Nanobody substitutions against a DUF2536 domain-containing protein

The surface the binder covers is made of a helix and a neighbouring β-strand. The helix offers leucines and isoleucines among acidic and polar residues; the strand offers exposed backbone, a tyrosine, histidines and a few hydrophobic side chains. The target is a DUF2536 domain-containing protein from Bacillaceae, and the binder is a nanobody. Every structure and every binding outcome described here is computed; nothing has been measured. Residues are numbered sequentially along each chain as shown.

Target sequence: MNFITELIHDKVEAAEAVSLLELEKKINDLIEINKALMLEVHHISYQVASSPKGFLLYSAIVHFKAKKHA

Starting nanobody: DVQLVESGGGLVQPGGSLRLSCAASGRTLEDKHSGWFRQAPGKEREFVVAIFTNGALLDAVSLEGRFTISRDNAKNTVYLQINSLRPEDTAVYYCASREPGEDVFLLFASDYDYWGQGTLVTVSS

This is the structural model for those sequences.
């Protein structure tokens, strides 16, 4: 199996924002981009934490997998 | 058109586990996004976990993997497994569901169309 088939097999994306609403928008944009690559969401995990500069930062990791029969 | 009924709440000790059920009637949950929210006394309703129509999961790192959603399409039921219960988990837990559509992140209560009446979980201190 070569690397290229394979670029469309699994994909992990990250996003961050200063509010949950902004994070939601970024995640929805990532979903649309990856839908065009025949990838669908498998798992999203989000987090809020203090940034090094002291304000709250919202982040998420999105795991995409190849669609099974579109 | 979808009626959601939660069950399984009760009094538990810290460190315990509990499984909540959300049985649906009228329409199937298989083609809907579903989620769990909770509301502690005096606080706003808070997102816990969600499952998309395709089975994908949305969870929060702050909950440390203690809350797991699953769906049984044959029983038209969504479950919430709660492990390592802490006193701050005391809340009314609500099941919610929505029709699929343009993608939403599903973190806000306003994202959901159908709501159950809630089931109380009390974790003794």
């Amino acid at each position: 199996m070569n690397f290229i088939t394979e670029l469309i097999h699994d994909k992990v994306e990250a996003a961050e924002a200063v509010s949950l609403l902004e994070l939601e928008k970024k995640i929805n944009d990532l979903i649309e981009i990856n839908k065009a690559l025949m990838l669908e969401v498998h798992h999203i995990s989000y987090q809020v934490a203090s940034s090094p500069k002291g304000f709250l930062l919202y982040s998420a990791i999105v795991h995409f997998k190849a669609k099974k029969h579109a | 058109d979808v009626q959601l009924v939660e069950s399984g709440g009760g009094l538990v000790q810290p460190g315990g586990s509990l499984r909540l059920s959300c049985a649906a009637s009228g329409r199937t949950l298989e083609d809907k996004h579903s989620g769990w929210f909770r509301q502690a006394p005096g606080k706003e309703r808070e997102f816990v976990v969600a499952i998309f129509t395709n089975g994908a999961l949305l969870d929060a790192v702050s909950l440390e993997g203690r809350f797991t959603i699953s769906r049984d399409n044959a029983k038209n039921t969504v479950y919430l497994q709660i492990n390592s219960l802490r006193p701050e988990d005391t809340a009314v837990y609500y099941c919610a569901s929505r029709e699929p559509g343009e993608d939403v992140f599903l973190l806000f209560a306003s994202d959901y169309d159908y709501w159950g009446q809630g089931t109380l979980v009390t974790v003794s201190s």

In the starting model, CDR2 and the framework beside it run along the target strand. Binder Leu57, Asp59 and Val61 pair with it backbone to backbone, while Phe52 and Leu58 contact the target's Ile44. CDR3 covers the helix, with Phe105, Leu107 and Phe108 set against target residues that include Leu20, Glu24 and Ile27. Binder Glu102 and Asp111 lie near the target's Glu32 and Glu24, negative facing negative. Each mutant below is compared with the reference, meaning the best design so far.

1. The first mutant, A56L+F105N, changes both loops. In the reference, Ala56 in CDR2 contacts the target's Val41 and His42, while Phe105 in CDR3 packs against Leu23, Glu24, Ile27 and Ile44 and makes a backbone hydrogen bond to Glu24. The pair is predicted to be strongly damaging, and the reference stays. The model finds no reliable placement for either new side chain, so there are no contacts to interpret, and the two substitutions cannot be separated.

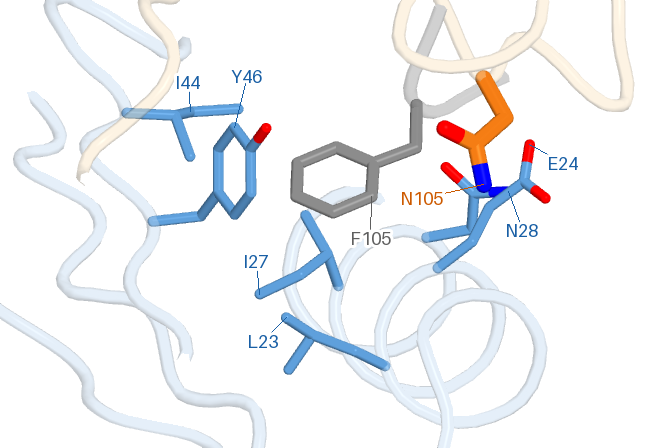
F105N laid onto the earlier design's pose, with the old side chain in gray, the new one in orange and target residues Leu23, Glu24, Ile27, Asn28, Ile44 and Tyr46 in blue. These views use one predicted model apiece and draw its polar contacts as dashes; the text follows the consensus of the predictions, so the two can differ.

2. E102K+L107F alters two CDR3 positions. Glu102 sits close to the target's Glu32, a like charge, and Leu107 packs on Leu20 and Tyr46. Predicted binding is improved, and this mutant becomes the reference. Phe107 now reaches Leu20, Glu24, Ile27 and Tyr46 and adds a backbone hydrogen bond to Glu24, as does the neighbouring Leu106; Phe105 gives up Leu23 and Ile27. Lys102 makes only slight contact with Glu32. The larger aromatic ring and the removal of a charge clash could each contribute, but the shares are unknown here.

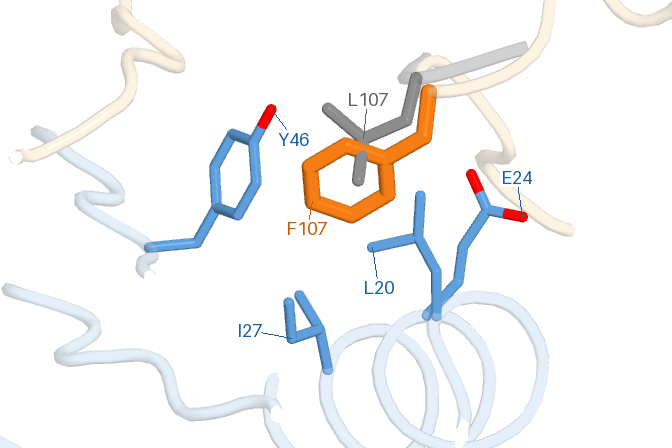
L107F in CDR3, with target residues Leu20, Glu24, Ile27 and Tyr46.

3. V104L lengthens a CDR3 side chain whose residue touches the target through a backbone hydrogen bond to Asn28. Predicted binding is essentially unchanged, so the reference is kept. Leu104 preserves that bond and also contacts the target's Ile31. The bond does not depend on the side chain, which probably explains why the swap is tolerated; the added hydrophobic contact brings no visible gain.

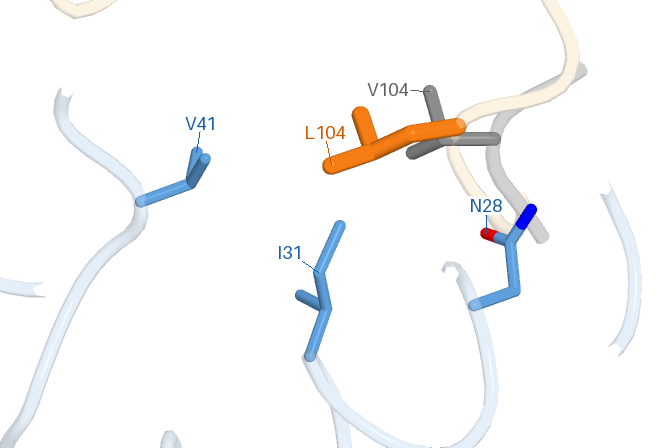
V104L in CDR3, with target residues Asn28, Ile31 and Val41.

4. L57T falls in CDR2, where Leu57 pairs backbone to backbone with the target's His42 and Ile44. The substitution is expected to reduce affinity, and the reference stands. Thr57 keeps the pairing, though nearby Asp59 no longer packs on His43. Threonine is smaller and more polar than leucine, which may matter, but the contacts made by residue 57 itself do not show why.

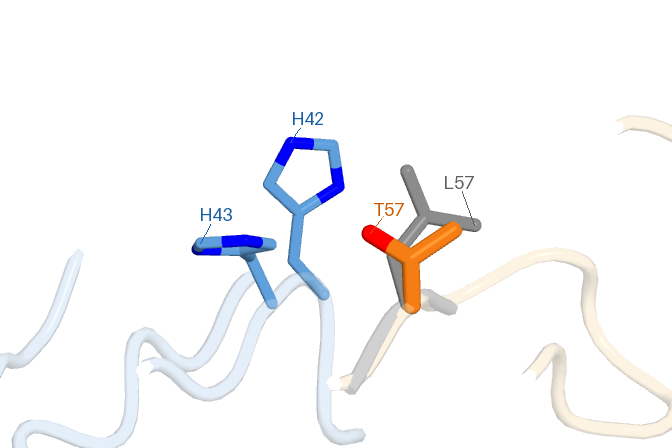
L57T in CDR2, with target residues His42 and His43.

5. F105K replaces a CDR3 aromatic that, in the current reference, lies against the target's Glu24 and Lys25. This mutant is predicted to bind better and is carried forward as the new reference. Lys105 only grazes Glu24, while binder Asp103 picks up a contact with Asn28. A plausible reason is charge: a positive side chain suits the neighbourhood of an acidic glutamate.

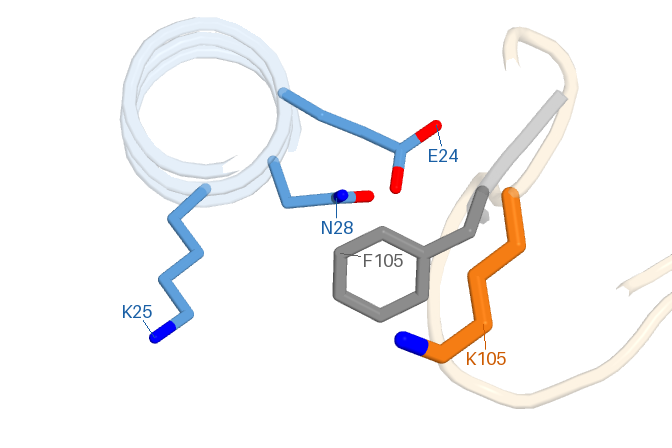
F105K in CDR3, with target residues Glu24, Lys25 and Asn28.

6. F108L trims a CDR3 phenylalanine that packs on the target's Leu20, Leu21 and Glu24. It is predicted to be severely damaging, and the reference does not move. Leu108 holds on to Leu20 alone. In CDR2, Asn54 loses its hydrogen bond to the backbone of Val41, while Asp59 gains one to Ser45. The likely cause is that leucine, smaller and without a ring, covers less of the helix.

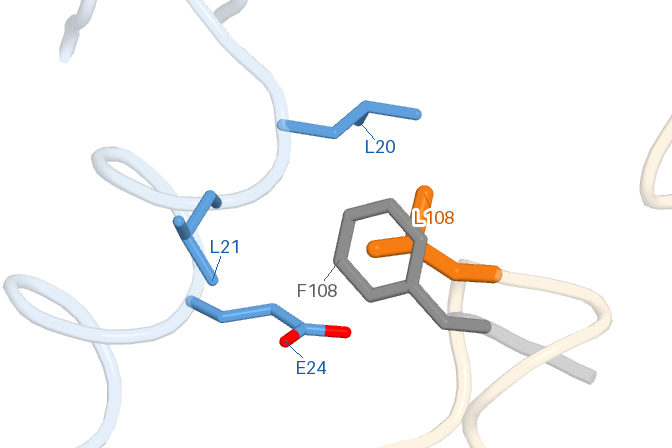
F108L in CDR3, with target residues Leu20, Leu21 and Glu24.

7. F108K puts a charged chain at the same position, in place of the ring against Leu20, Leu21 and Glu24. Predicted binding is greatly reduced; the reference remains. Lys108 finds no lasting contact with the target, Phe52 drops its contact with Val41, and Asp59 again gains a hydrogen bond to Ser45. Lysine's charge is probably a poor match for the two leucines, even with a glutamate close by.

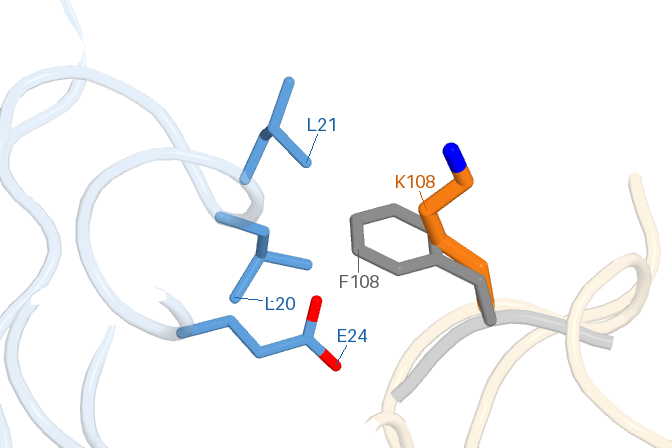
F108K in CDR3, with target residues Leu20, Leu21 and Glu24.

8. A56S adds a hydroxyl to the small CDR2 residue that contacts the target's Val41 and His42. It is expected to reduce affinity by a wide margin, leaving the reference in place. Ser56 keeps both contacts and hydrogen-bonds to the backbone of Val41, but Asn54 loses its own bond to that backbone and Phe52 leaves Val41. Asp59 gains a bond to Ser45. The added polarity may disturb these neighbours, although the contacts do not fully account for so large a drop.

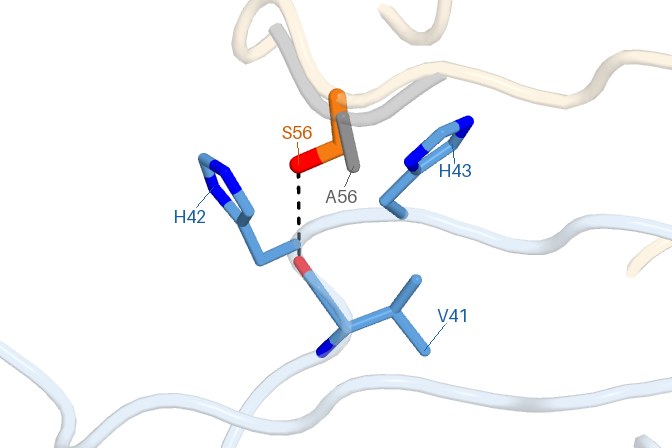
A56S in CDR2, with target residues Val41, His42 and His43.

9. L58N+F108V touches both loops: Leu58 in CDR2 packs on the target's Ile44, and Phe108 in CDR3 on Leu20, Leu21 and Glu24. The double mutant is predicted to bind far worse, so the reference carries on. Neither new side chain has a reliable modelled position. Both substitutions give up hydrophobic bulk, one to a polar amide and one to a smaller side chain, and either could be responsible.

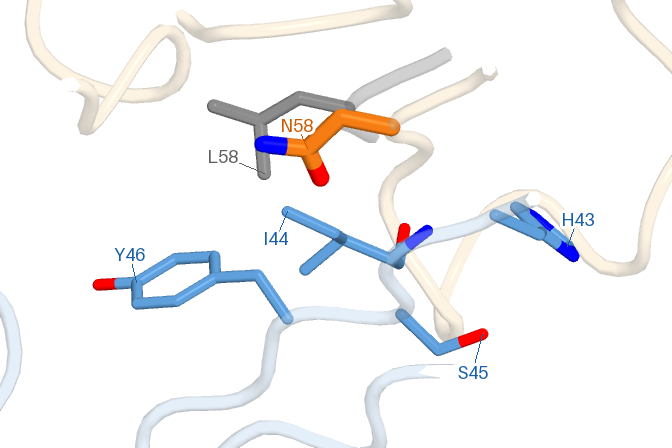
L58N in CDR2, with target residues His43, Ile44, Ser45 and Tyr46.

10. L58H tests CDR2 position 58 alone, replacing the leucine that rests on the target's Ile44. The substitution is predicted to be highly damaging, and the reference is retained. No trustworthy placement emerges for His58. Histidine is more polar than leucine, which probably makes it a weaker partner for an isoleucine.

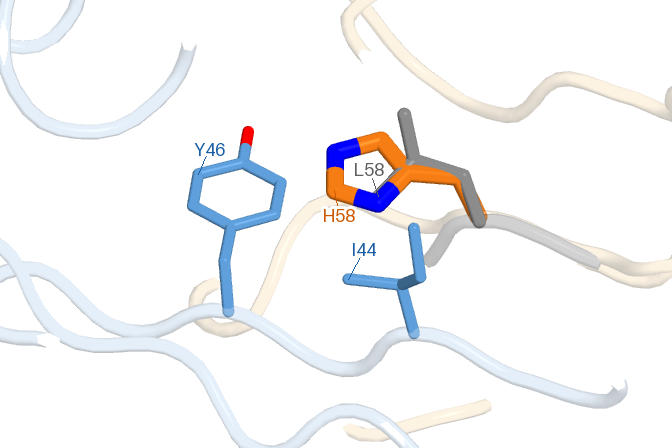
L58H laid onto the earlier design's pose, with target residues Ile44 and Tyr46.

11. A56L+D59Y changes two CDR2 residues. Ala56 contacts the target's Val41 and His42; Asp59 hydrogen-bonds to His43, packs on it, and pairs through its backbone with Ile44 and Tyr46. Predicted binding is sharply reduced, with no change of reference. The model places neither new residue with confidence. Tyrosine lacks aspartate's negative charge and leucine is bulkier than alanine, but the result does not say which matters.

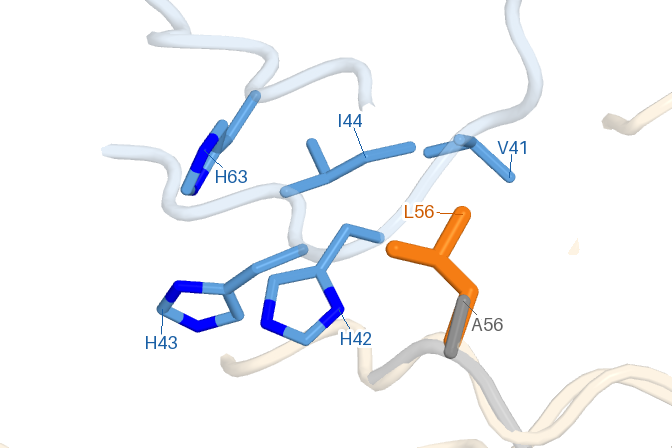
A56L laid onto the earlier design's pose, with target residues Val41, His42, His43, Ile44 and His63.

12. D103Y exchanges an acidic CDR3 residue for an aromatic one at a site that packs on the target's Asn28. The change is predicted to be advantageous, and the mutant becomes the reference. Tyr103 still packs on Asn28, so the list of contacts looks the same. The larger, uncharged side chain may simply cover that asparagine better.

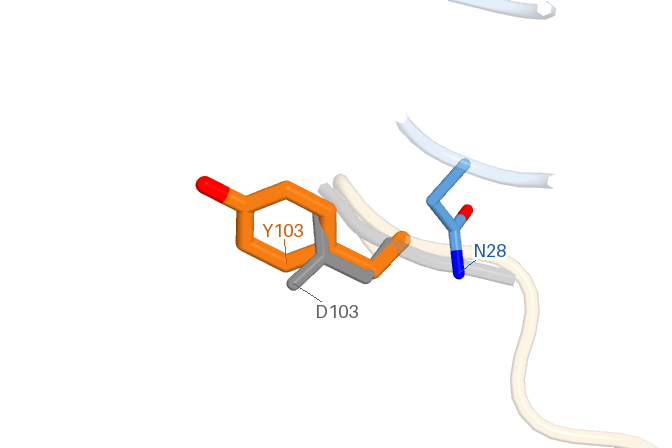
D103Y in CDR3, with target residue Asn28.

13. L57T is tried again, now on the new reference, where Leu57 still pairs through its backbone with the target's His42 and Ile44. Predicted binding is reduced, and the reference holds. Thr57 retains the pairing, and this time no neighbouring contact is lost. The earlier loss at Asp59 is therefore not needed to explain the penalty; leucine's greater hydrophobic bulk may be what is missed.

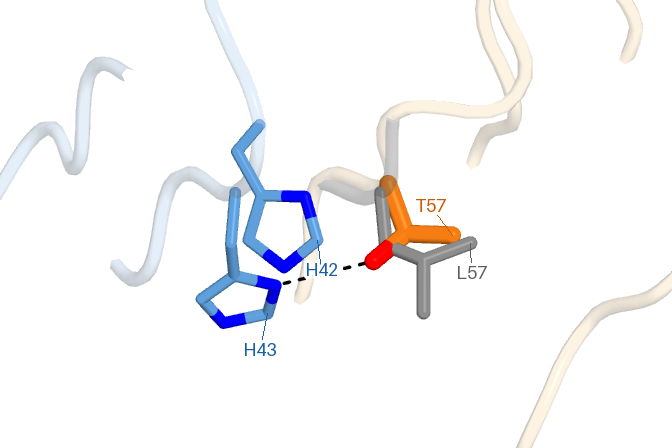
L57T in CDR2, with target residues His42 and His43.

14. L57T+V104L joins two substitutions already seen singly. Leu57 pairs with the strand at His42 and Ile44, and Val104 hydrogen-bonds through its backbone to Asn28 and packs on Ile31. The combination is predicted to bind worse, so the reference is unchanged. Both backbone interactions survive and Leu104 adds a contact with the target's Glu24, but Phe52 loses Ile44. Since V104L alone was neutral in an earlier background, L57T is the likelier source of the penalty.

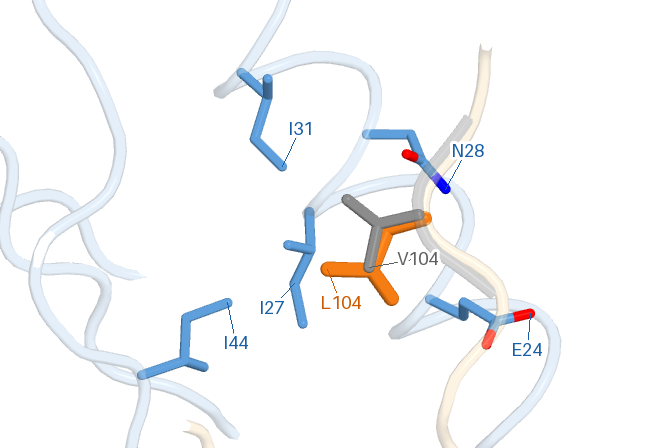
V104L in CDR3, with target residues Glu24, Ile27, Asn28, Ile31 and Ile44.

15. F108L returns on the current reference, again replacing the ring that covers the target's Leu20, Leu21 and Glu24. It is expected to reduce affinity severely, and the reference persists. Leu108 touches only Leu20, and Asn54 once more loses its bond to the backbone of Val41. As before, the smaller side chain probably leaves too much of the helix uncovered.

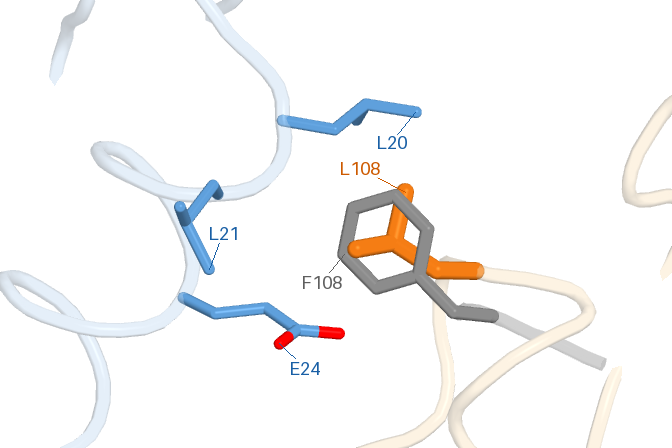
F108L in CDR3, with target residues Leu20, Leu21 and Glu24.

16. L57T+L58V modifies neighbouring CDR2 residues, the first pairing by backbone with the target's His42 and Ile44, the second packing on Ile44. Predicted binding is reduced, and the reference stays put. Thr57 keeps its pairing and Val58 its contact, while Asp59 no longer packs on His43. Both replacements are smaller than leucine, which may weaken the hydrophobic fit, but the effect cannot be divided between them here.

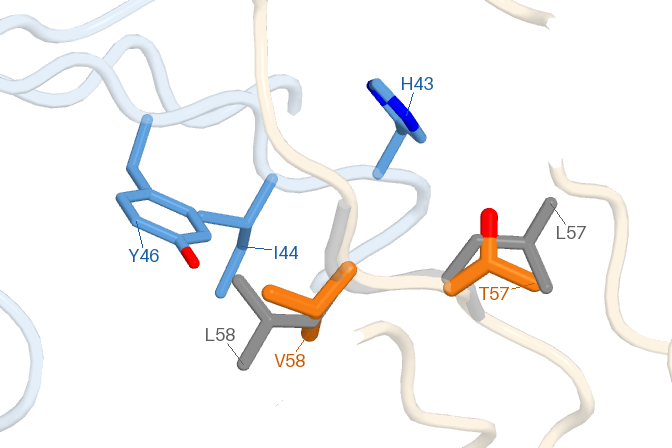
L57T+L58V in CDR2, with target residues His43, Ile44 and Tyr46.

17. F107L restores leucine where Phe107 packs on the target's Leu20, Glu24, Ile27 and Tyr46 and hydrogen-bonds to Glu24 through its backbone. The mutant is predicted to bind far worse, and the reference is kept. Leu107 retains only Leu20 and Tyr46; the backbone bonds from residues 106 and 107 to Glu24 disappear, as does Phe108's contact with Glu24. The aromatic ring seems to support more of the loop's contacts than its own.

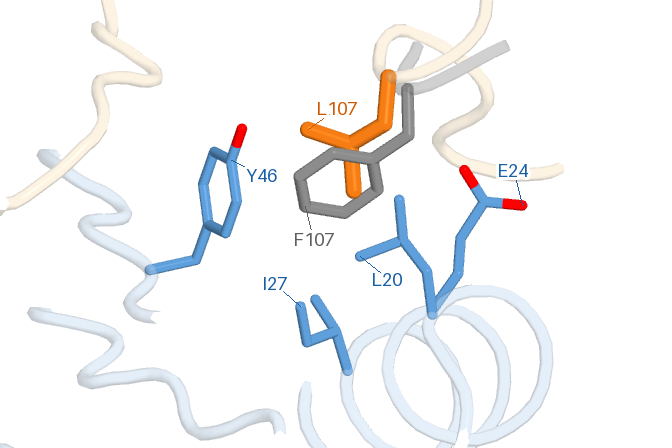
F107L in CDR3, with target residues Leu20, Glu24, Ile27 and Tyr46.

18. L58V isolates a conservative change at the CDR2 leucine that packs on the target's Ile44. It is predicted to be damaging, though less so than histidine at this site, and the reference remains. Val58 still packs on Ile44. Being smaller, it presumably fills the space less well.

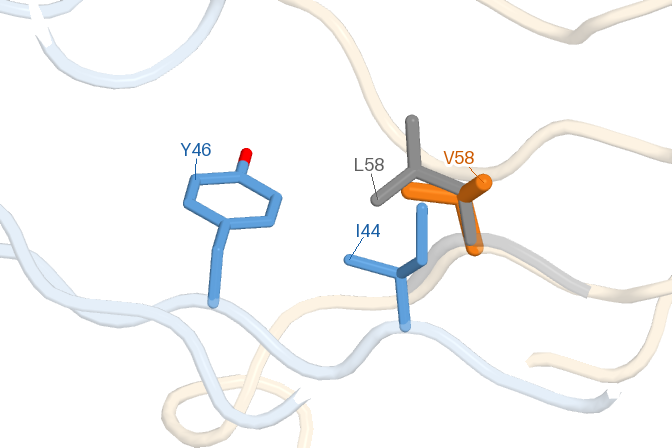
L58V in CDR2, with target residues Ile44 and Tyr46.

19. L106I swaps one hydrophobic residue for another of equal size in CDR3, where Leu106 hydrogen-bonds through its backbone to the target's Glu24. Predicted binding is reduced, and the reference is not replaced. Ile106 keeps the bond, and Leu58 even gains a contact with Tyr46. The contacts do not explain the loss.

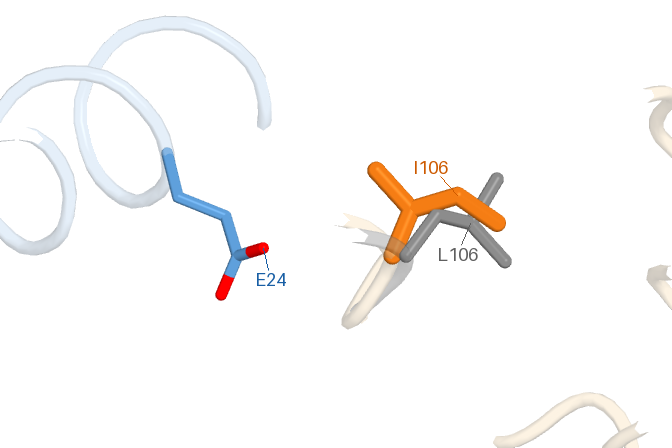
L106I in CDR3, with target residue Glu24.

The best design is therefore the D103Y mutant, which carries E102K, D103Y, F105K and L107F relative to the start. It is predicted to bind far better than the starting nanobody.

Best design: DVQLVESGGGLVQPGGSLRLSCAASGRTLEDKHSGWFRQAPGKEREFVVAIFTNGALLDAVSLEGRFTISRDNAKNTVYLQINSLRPEDTAVYYCASREPGKYVKLFFASDYDYWGQGTLVTVSS

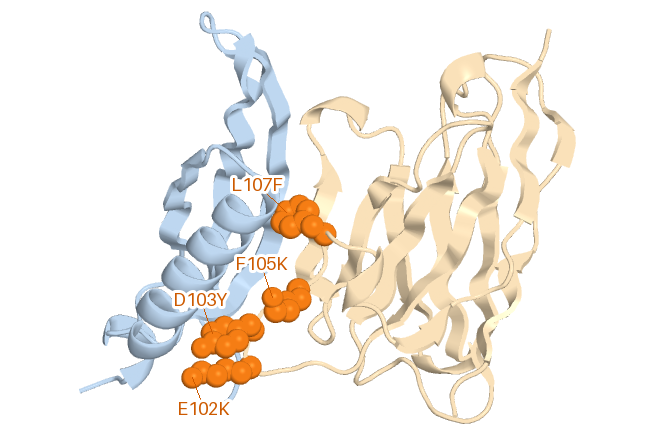
The whole final complex, with the target in pale blue, the binder in pale orange and the side chains that differ from the start as orange spheres.

What the predictions favor is a hydrophobic, partly aromatic CDR3 against the target helix and a closely fitted CDR2 along its strand. On the helix side, binder positions 107 and 108 both call for phenylalanine, covering Leu20 and Glu24 along with Ile27 or Leu21. Leucine is strongly disfavored at either position, and so is lysine at 108.

Around that aromatic pair, the acidic and polar parts of the helix favor a different chemistry. Lysine is preferred to phenylalanine at 105, near Glu24, and tyrosine to aspartate at 103, beside Asn28. Lysine at 102, near Glu32, makes sense on charge but was only tested together with L107F. Position 104 accepts valine or leucine, whereas 106 favors leucine over isoleucine for reasons the contacts do not reveal.

On the strand side, leucine is the best choice seen at 57 and 58. Threonine at 57 lowers predicted binding even though the backbone pairing survives; at 58, valine costs something and histidine much more. Position 56 favors alanine: serine alone is heavily penalized, and leucine failed only in pairs, so its own effect is uncertain. Asp59, with its hydrogen bond to His43, is worth keeping, although its one replacement was also part of a pair.

The things to avoid, then, are shrinking the CDR3 aromatics, putting polar groups where Leu58 meets Ile44, and adding negative charge opposite the helix's glutamates. That last point is an inference from charge. Binder Asp111 still lies near Glu24, and no mutant here tests it.